A nanobody against a YCII-related protein from Paraburkholderia

The surface covered by this nanobody was made of two neighboring stretches of its target, a YCII-related domain-containing protein from Paraburkholderia (the sequence may represent one domain of it). One stretch ran from the end of a strand through an acidic loop into a helix. The other comprised the end of a second helix and the loop that follows it. Everything said here about structures and binding comes from computed predictions, and none of it was measured.

Target sequence: MASNVRERLAGLLGLPLFAILSSDVEDPQVLEPHLNDHLDYMIGLEKHGLLFGSGPFKNSRGHLTGGGLTIVRAPTFEDARRLAEQDPFVKNGLRTFDVRSWTLSEGSLTLTISFSDQSVKVV

Starting nanobody sequence: QVQLVESGGGVVQPGRSLRLSCAASGSISSFYYIGWYRQAPGKQRELVASIKVSTGTTNYADSVKGRFTISRDNSKNTMYLQMNSLKPEDTAVYYCYATRVRRLPSGLDLIKFYWGQGTQVTVSS

This is the structural model for those sequences.
């Protein structure tokens, strides 16, 4: 029986989030004229407390693929989808996306706060 | 393969109109987005107007709103850009484009672009 496994799983963080997996683009240079609007959209999500984290994908040669991962705080799939649809890349047909429920359970984050310059370093 | 052929470009005076056409070799109803980009000398290619094919929803760059109108005729596999009240700033090579979405083996989507060869629009007195 796996009863001990259930107890171990119940002790994990279990933070409910949504992952937005964004499409690649065959020629990512088409994104460049829209990048400022896209960054404003992302910073807007962050400032309203809706963005847990985001970042672009790169291929094995270190080049951007046009896609990325965005993790949002939303109460439902519908709300997460609505946030994804506000992306200027999506509005201009430069991006499709898939939304997945994502429960953050394992991992760690280290903050170093330096008093001498009031800085924070994340690891 | 997908072929897009533009027509209708030319030289016009400010305040005049032009209508661009783009004929597709296949059904335009099968695309994800269709529309127009433009590129002025020394500048990046920029979106002018687009149609999301499934909904018919249109989008326009702020610089052309109220002056340009995108439309389509599915029976002729042709899209159009009506350009009114043309300004010298509208001078550019205009490209029609279409996109398709392809599912990759990884399970992610890829947006594939198809471009026309471009047609020159020059607005000068």
């Amino acid at each position: 029986m796996a009863s001990n496994v259930r107890e171990r799983l119940a002790g994990l963080l279990g933070l409910p989030l949504f992952a937005i997996l964004s499409s690649d683009v065959e020629d990512p240079q088409v994104l460049e004229p829209h990048l400022n609007d896209h960054l404003d959209y992302m910073i807007g999500l962050e400032k309203h407390g809706l963005l847990f984290g985001s970042g672009p994908f790169k291929n094995s040669r270190g080049h951007l693929t046009g896609g990325g991962l965005t993790i949002v705080r939303a109460p439902t799939f519908e709300d997460a989808r609505r946030l994804a649809e506000q992306d200027p890349f999506v509005k201009n047909g430069l991006r499709t996306f898939d939304v997945r429920s994502w429960t953050l359970s394992e991992g760690s984050l280290t903050l170093t706060i330096s008093f001498s310059d009031q800085s924070v370093k994340v690891v | 393969q997908v072929q897009l052929v533009e027509s209708g470009g030319g030289v016009v005076q400010p305040g005049r109109s032009l209508r661009l056409s783009c004929a597709a070799s296949g059904s335009i109803s099968s695309f994800y987005y269709i529309g127009w980009y433009r590129q002025a000398p020394g500048k990046q290619r920029e979106l002018v107007a687009s149609i999301k094919v499934s909904t018919g929803t249109t989008n326009y760059a702020d610089s052309v709103k109220g002056r340009f109108t995108i439309s389509r005729d599915n029976s002729k596999n042709t899209m159009y850009l009506q350009m009114n009240s043309l300004k010298p700033e509208d001078t550019a090579v205009y490209y029609c484009y279409a996109t398709r979405v392809r599912r990759l083996p990884s399970g992610l989507d890829l947006i594939k672009f198809y471009w026309g060869q471009g047609t020159q629009v020059t607005v000068s007195s």

Residues are numbered sequentially along each chain, without an antibody numbering scheme. At the start, the binder's CDR3 lay along the target's D24 to E26 loop and reached its V30, L94 and T96. CDR1 sat against the target's K91 to G93 segment and T96, N59 of CDR2 hydrogen-bonded to the target's N92, and framework residues met the helix bearing V30 and H34. In each round, a script made one or more changes to the best design so far, called the reference. Every change below is in the binder.

Round 1 tried I111P, which was predicted to be severely damaging. This CDR3 isoleucine had formed backbone hydrogen bonds with the target's D24 and E26, and with proline in its place the model could not position the binder with confidence. Proline has no amide hydrogen to donate and restricts the backbone's shape, so it probably disrupted that pairing. The starting design remained the reference.

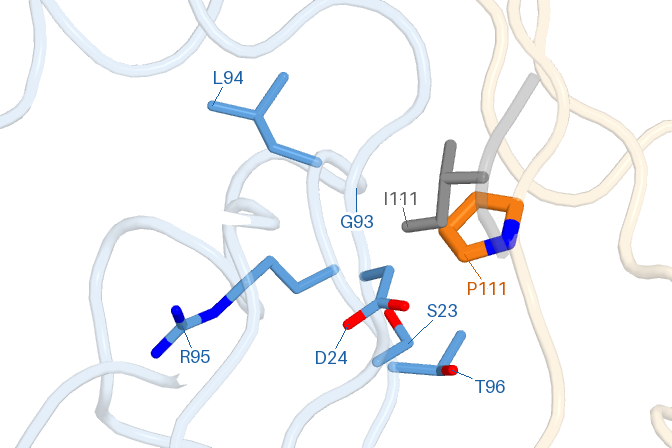
I111P beside target residues S23, D24 and G93 to T96, with the old side chain in gray, the new one in orange and the target's residues in blue. In every panel, a dashed line is a polar contact in that particular model; a bond that most other predictions lack is treated as absent in the text.

In round 2, Y33F made the nanobody more likely to bind, by the model. The CDR1 tyrosine had hydrogen-bonded to the backbone of the target's K91 while resting against N92 and G93. Phenylalanine gave up that bond but lay against all of K91, N92 and G93. The ring may have been the useful part, with the hydroxyl contributing too little to repay its removal from water. This design became the reference.

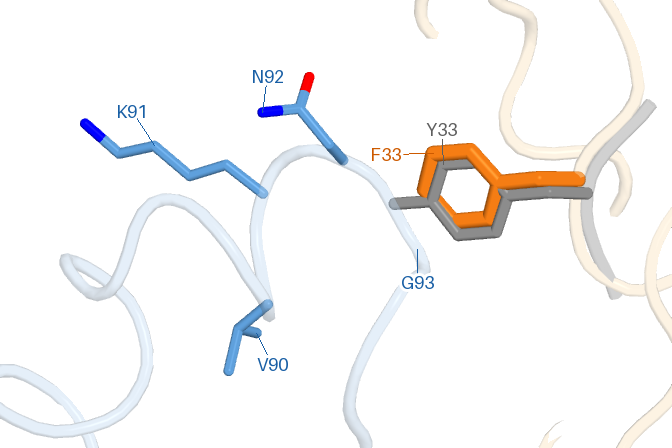
Y33F with target residues V90, K91, N92 and G93.

D109P, in round 3, was disfavored by the calculation. Proline kept this CDR3 position's backbone bond to the target's D24 and made contact with S23 and T96, but the aspartate's hydrogen bond to T96 was gone. The binder's R103 gained a salt bridge to the target's D98, while its F33 lost contact with K91 and its L47 with H34. The gains apparently did not cover the losses, and the change was dropped.

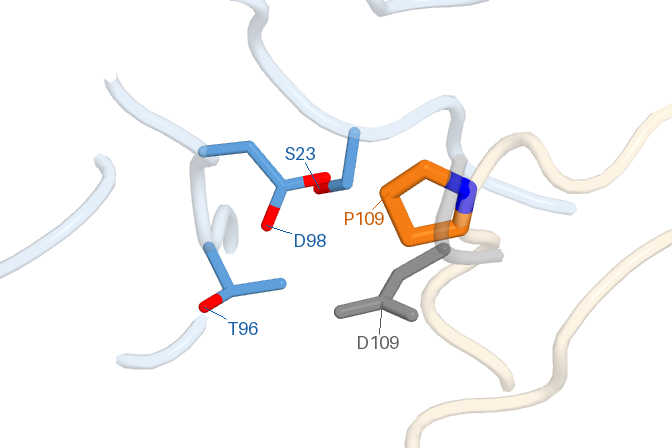
D109P with target residues S23, T96 and D98.

Round 4 combined G107A+L108E in CDR3, and the model found the result much less likely to bind. Neither glycine nor alanine at 107 held a steady contact. L108 had only grazed the target's L21 and F57, whereas glutamate put a negative charge near the target's D24, and the binder's I111 also lost touch with S23. Repulsion is a plausible cause, although the alanine may share the blame. Neither change was kept.

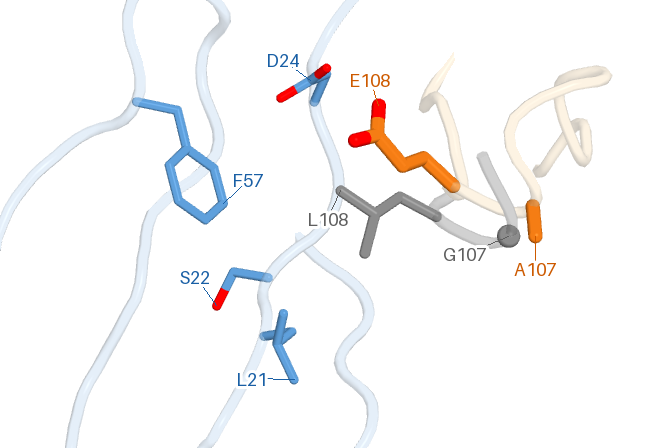
G107A+L108E with target residues L21, S22, D24 and F57.

The change in round 5, L110Y, was predicted to be damaging. Tyrosine covered the same target residues as leucine had, D24, V25 and E26, so the larger CDR3 side chain found no new partner. In the framework, the binder's Y37 lost its hydrogen bond to the target's H34. The extra bulk may have shifted how the nanobody sat, and leucine stayed.

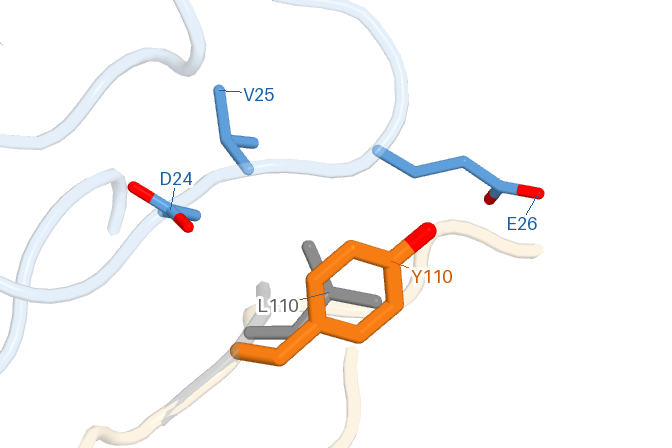
L110Y with target residues D24, V25 and E26.

Round 6 introduced F33T, which the calculation strongly disfavored. Phenylalanine had covered the target's K91 to G93, but the threonine variant yielded no reliable binding arrangement. A short, branched side chain probably could not replace the ring's broad surface, and the reference kept F33.

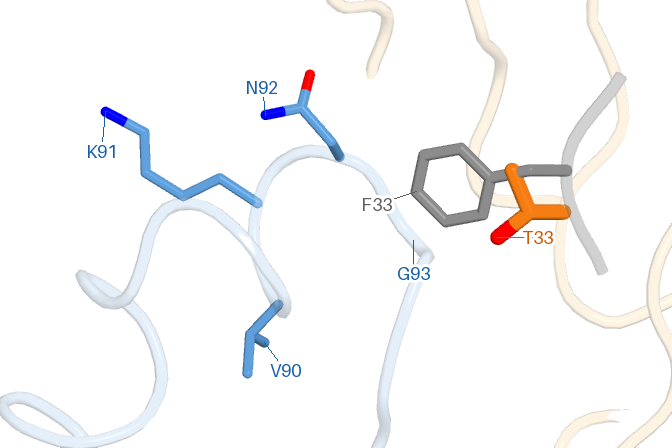
F33T with target residues V90, K91, N92 and G93.

With F33L in round 7, the nanobody was far less likely to bind, by the model. Leucine reached only the target's G93, leaving K91 and N92 behind. In CDR3, the binder's L108 picked up the target's L21, and I111 exchanged V25 for L94. Hydrophobic character alone seemed insufficient at position 33, which suggests that the ring's size and flatness mattered. The change was discarded.

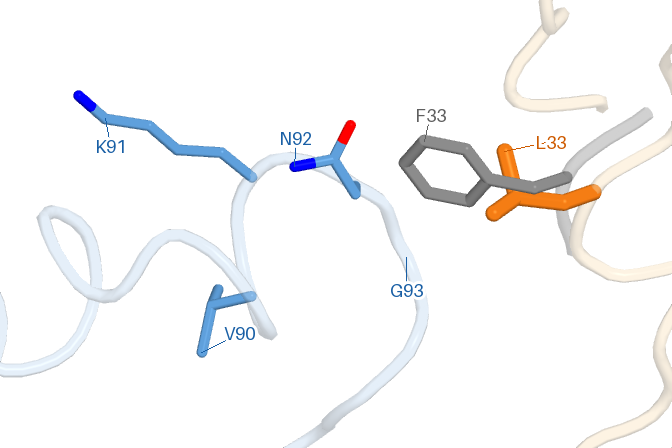
F33L with target residues V90, K91, N92 and G93.

Round 8 tested G107R, and the calculation disfavored it. Neither the glycine nor the arginine made lasting contact with the target, so the contacts offered no explanation. The reference was unchanged.

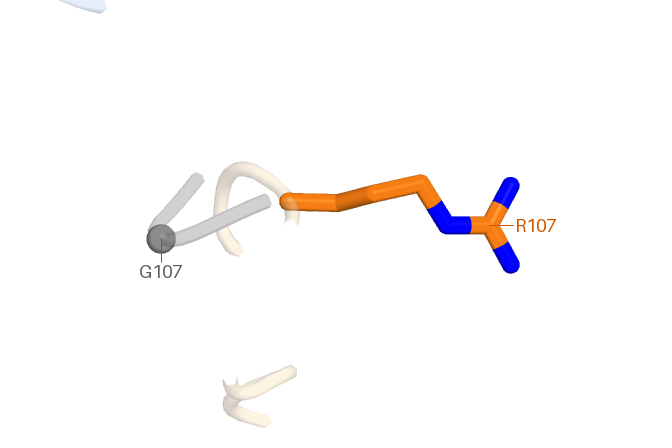
G107R, with the old binder laid onto the new pose and no target residue close enough to be drawn.

G107H followed in round 9 and was predicted to be damaging. Histidine likewise found no steady partner and was not kept. Glycine can adopt backbone angles that other residues find costly, so it may have helped CDR3 to turn here. That would fit all the replacements tried at 107, but it remains an inference.

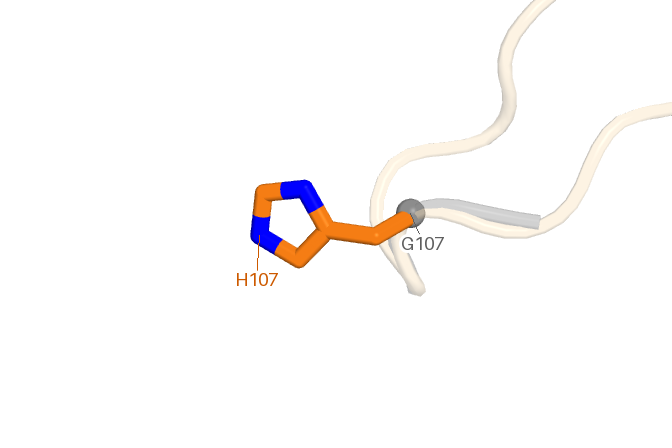
G107H, with no target residue close enough to be drawn.

In round 10, F113V was predicted to be advantageous. The CDR3 phenylalanine had touched the target's V25, V30 and L94, and valine retained only V30. Around it, however, the binder's Y97 and T99 gained hydrogen bonds to the backbone of the target's N92 and G93, respectively, and I111 moved against L94. The binder's K112 lost a salt bridge to the target's E26. The smaller side chain may have let neighboring residues settle closer, which shows why a change has to be read across the whole interface. This became the reference.

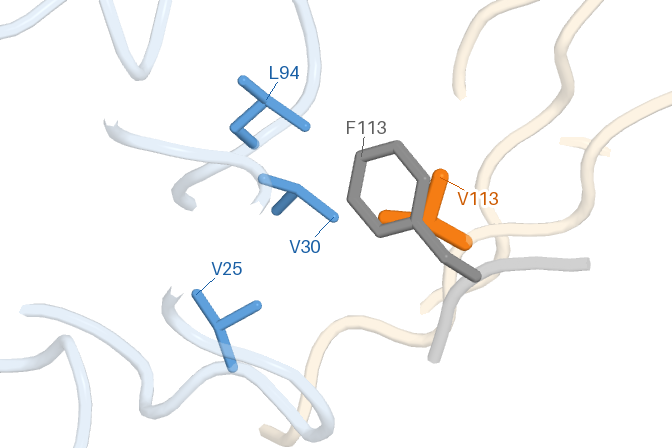
F113V with target residues V25, V30 and L94.

Round 11 tried F33E, with an effect predicted to be highly damaging. Once the ring over the target's K91 to G93 was replaced, the model gave no trustworthy placement. Glutamate might seem a natural partner for the nearby lysine, but like threonine and leucine it lacked the aromatic face this site appeared to need. F33 was retained.

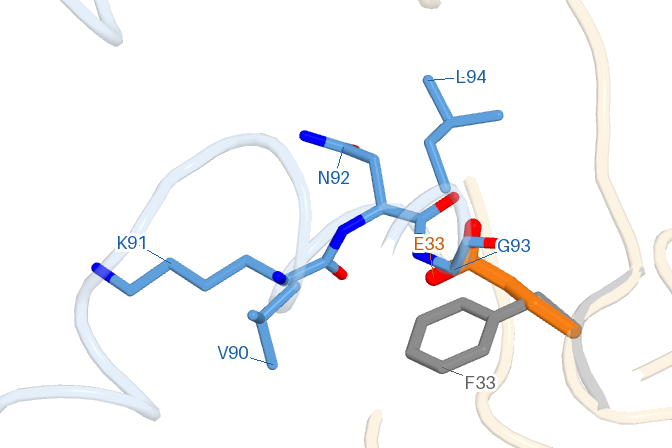
F33E, laid onto the earlier design's pose, with target residues V90 to L94.

Round 12 paired L108N+K112I, and the calculation favored the combination. L108 had no steady contact in the reference, whereas asparagine hydrogen-bonded to the target's D24. Its neutral amide can donate to a carboxylate without bringing in a like charge. At CDR3 position 112, isoleucine lay against the target's E26 as lysine had. The new bond is an attractive explanation, but neither change was tested alone. Both entered the reference.

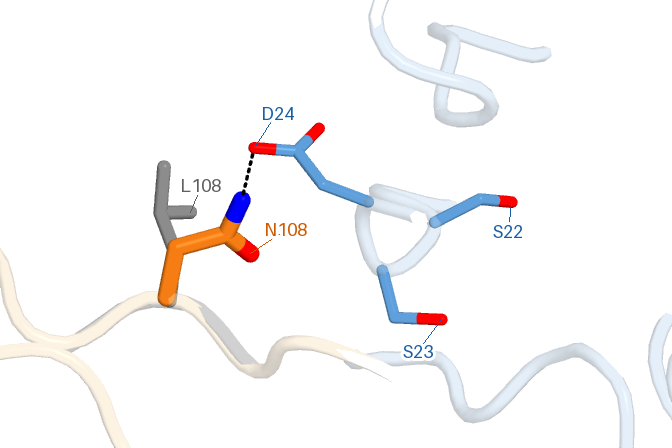
L108N with target residues S22, S23 and D24.

N108R+L110P, in round 13, left the nanobody much less likely to bind, by the model. Arginine lost the asparagine's bond to the target's D24 and only brushed S23, D24 and F57. Proline still touched D24 and E26 but no longer V25. The binder's D109 also lost its backbone bond with D24, and its T99 and V101 lost packing against the target's G93 and T96. CDR3 seemed to have been pulled out of shape, though the cost could not be divided between the changes. Both were dropped.

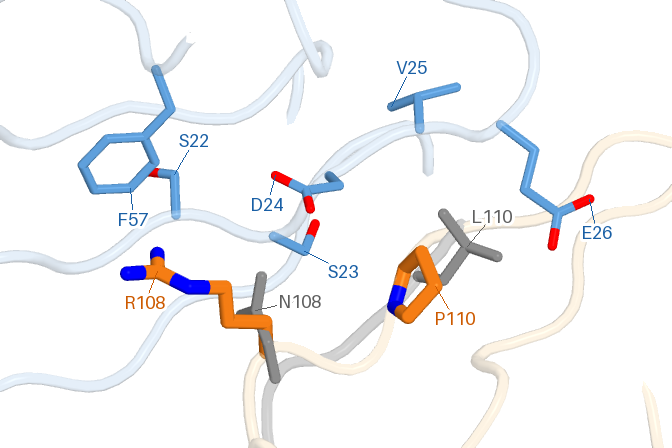
N108R+L110P with target residues S22 to E26 and F57.

In round 14, the CDR3 pair T99S+L104R was predicted to be tolerated, with no clear gain or loss. Serine preserved the hydrogen bond to the backbone of the target's G93 but lost threonine's packing there. L104 had scarcely reached the target's D24, while arginine formed a salt bridge with it. The binder's N108 and Y37 also gained contacts. Small gains and losses may have cancelled, and the reference stood.

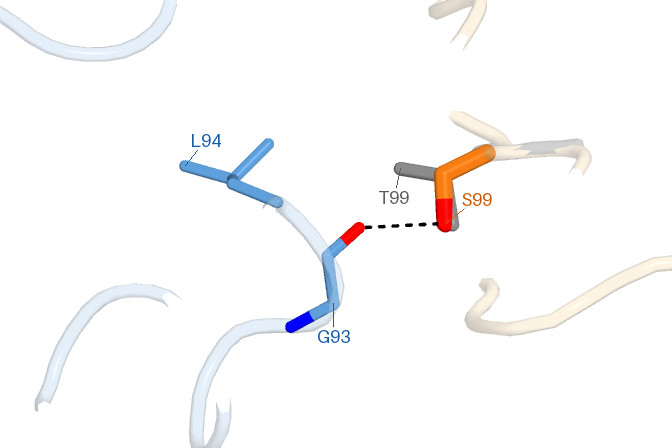
T99S with target residues G93 and L94.

Round 15 brought N59R+L104R, which the calculation neither favored nor disfavored. R104 again formed a salt bridge with the target's D24, and the binder's N108 gained contacts with L21 to S23, though T99 lost its packing on G93. In CDR2, N59 had been only lightly touching the target's N92. Arginine there lay against the target's K91, bringing positive charges together. The pair was not carried forward.

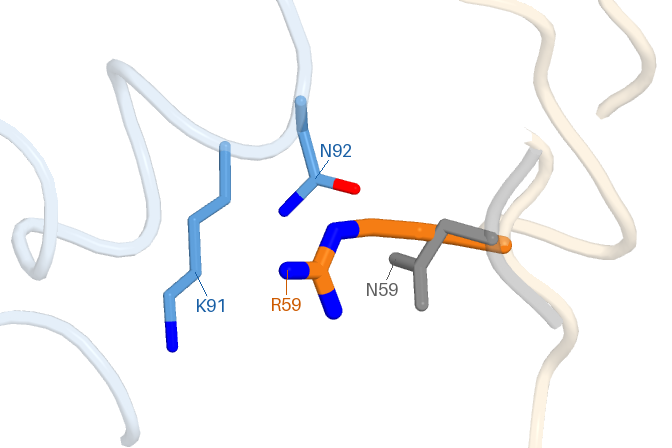
N59R, from the paired change, with target residues K91 and N92.

Round 16 tested N59R alone, and it was predicted to be damaging. The arginine hydrogen-bonded to the target's N92 but again sat against K91, where repulsion probably outweighed the bond. Comparison with round 15 suggests that L104R had offset this cost, although L104R was never tried by itself. N59 stayed.

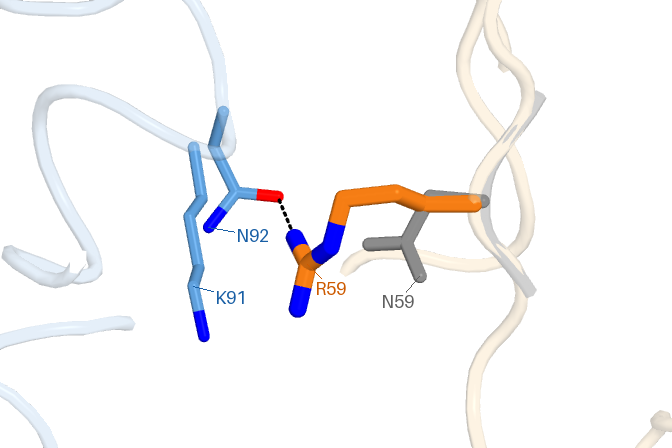
N59R alone with target residues K91 and N92.

T99N+L104Y, in round 17, was heavily disfavored by the calculation. Asparagine kept the bond to the backbone of the target's G93 without threonine's packing, and tyrosine at 104 lost even leucine's faint contact with D24. The binder's Y32, Y97 and N108 lost their hydrogen bonds to the target's R95, N92 and D24, respectively. New contacts from the binder's L47, N59 and W115 apparently did not compensate. Neither change could be singled out, and neither was kept.

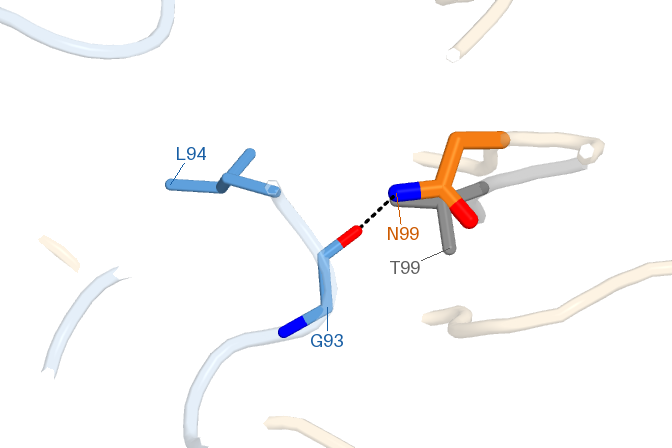
T99N with target residues G93 and L94.

The best design overall was therefore the reference from round 12, carrying Y33F+L108N+K112I+F113V. By the model it was far more likely to bind than the starting nanobody, and its interface was predicted with confidence.

Final nanobody sequence: QVQLVESGGGVVQPGRSLRLSCAASGSISSFYFIGWYRQAPGKQRELVASIKVSTGTTNYADSVKGRFTISRDNSKNTMYLQMNSLKPEDTAVYYCYATRVRRLPSGNDLIIVYWGQGTQVTVSS

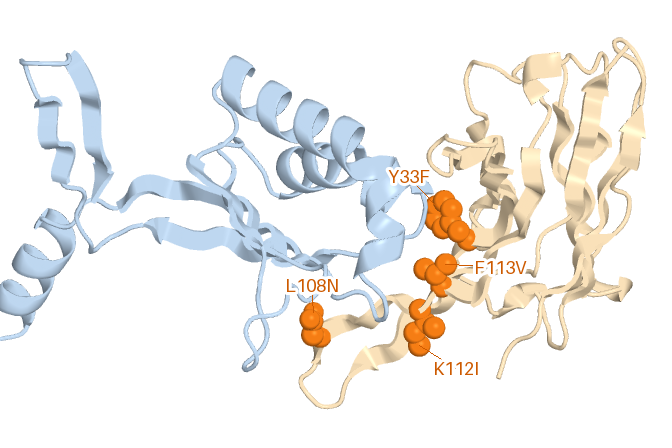
The whole final complex, with the target in pale blue, the binder in pale orange and the side chains that differ from the start as orange spheres.

Against this target, the predictions favored a CDR3 whose backbone paired with the target's D24 and E26 through D109 and I111, with D109 also bonding to T96 and leucine at 110 lying along the loop. Over the target's K91 to G93 they favored an aromatic ring at binder position 33, preferably phenylalanine. A small hydrophobic valine at 113 suited the target's V30, accompanied by hydrogen bonds from the binder's Y97 and T99 to the backbone of N92 and G93. A neutral hydrogen-bond donor at 108, facing the target's D24, was favored together with isoleucine at 112. The binder's Y32, Y37 and Q44 added hydrogen bonds to the target's R95, H34 and E32, though those positions were never varied.

The predictions argued against proline at binder positions 109 to 111, a non-aromatic residue at 33, tyrosine at 110 and replacement of the glycine at 107. They also cautioned against like charges, namely a positive residue at 59 beside the target's K91 and, less certainly, a negative one at 108 beside its D24.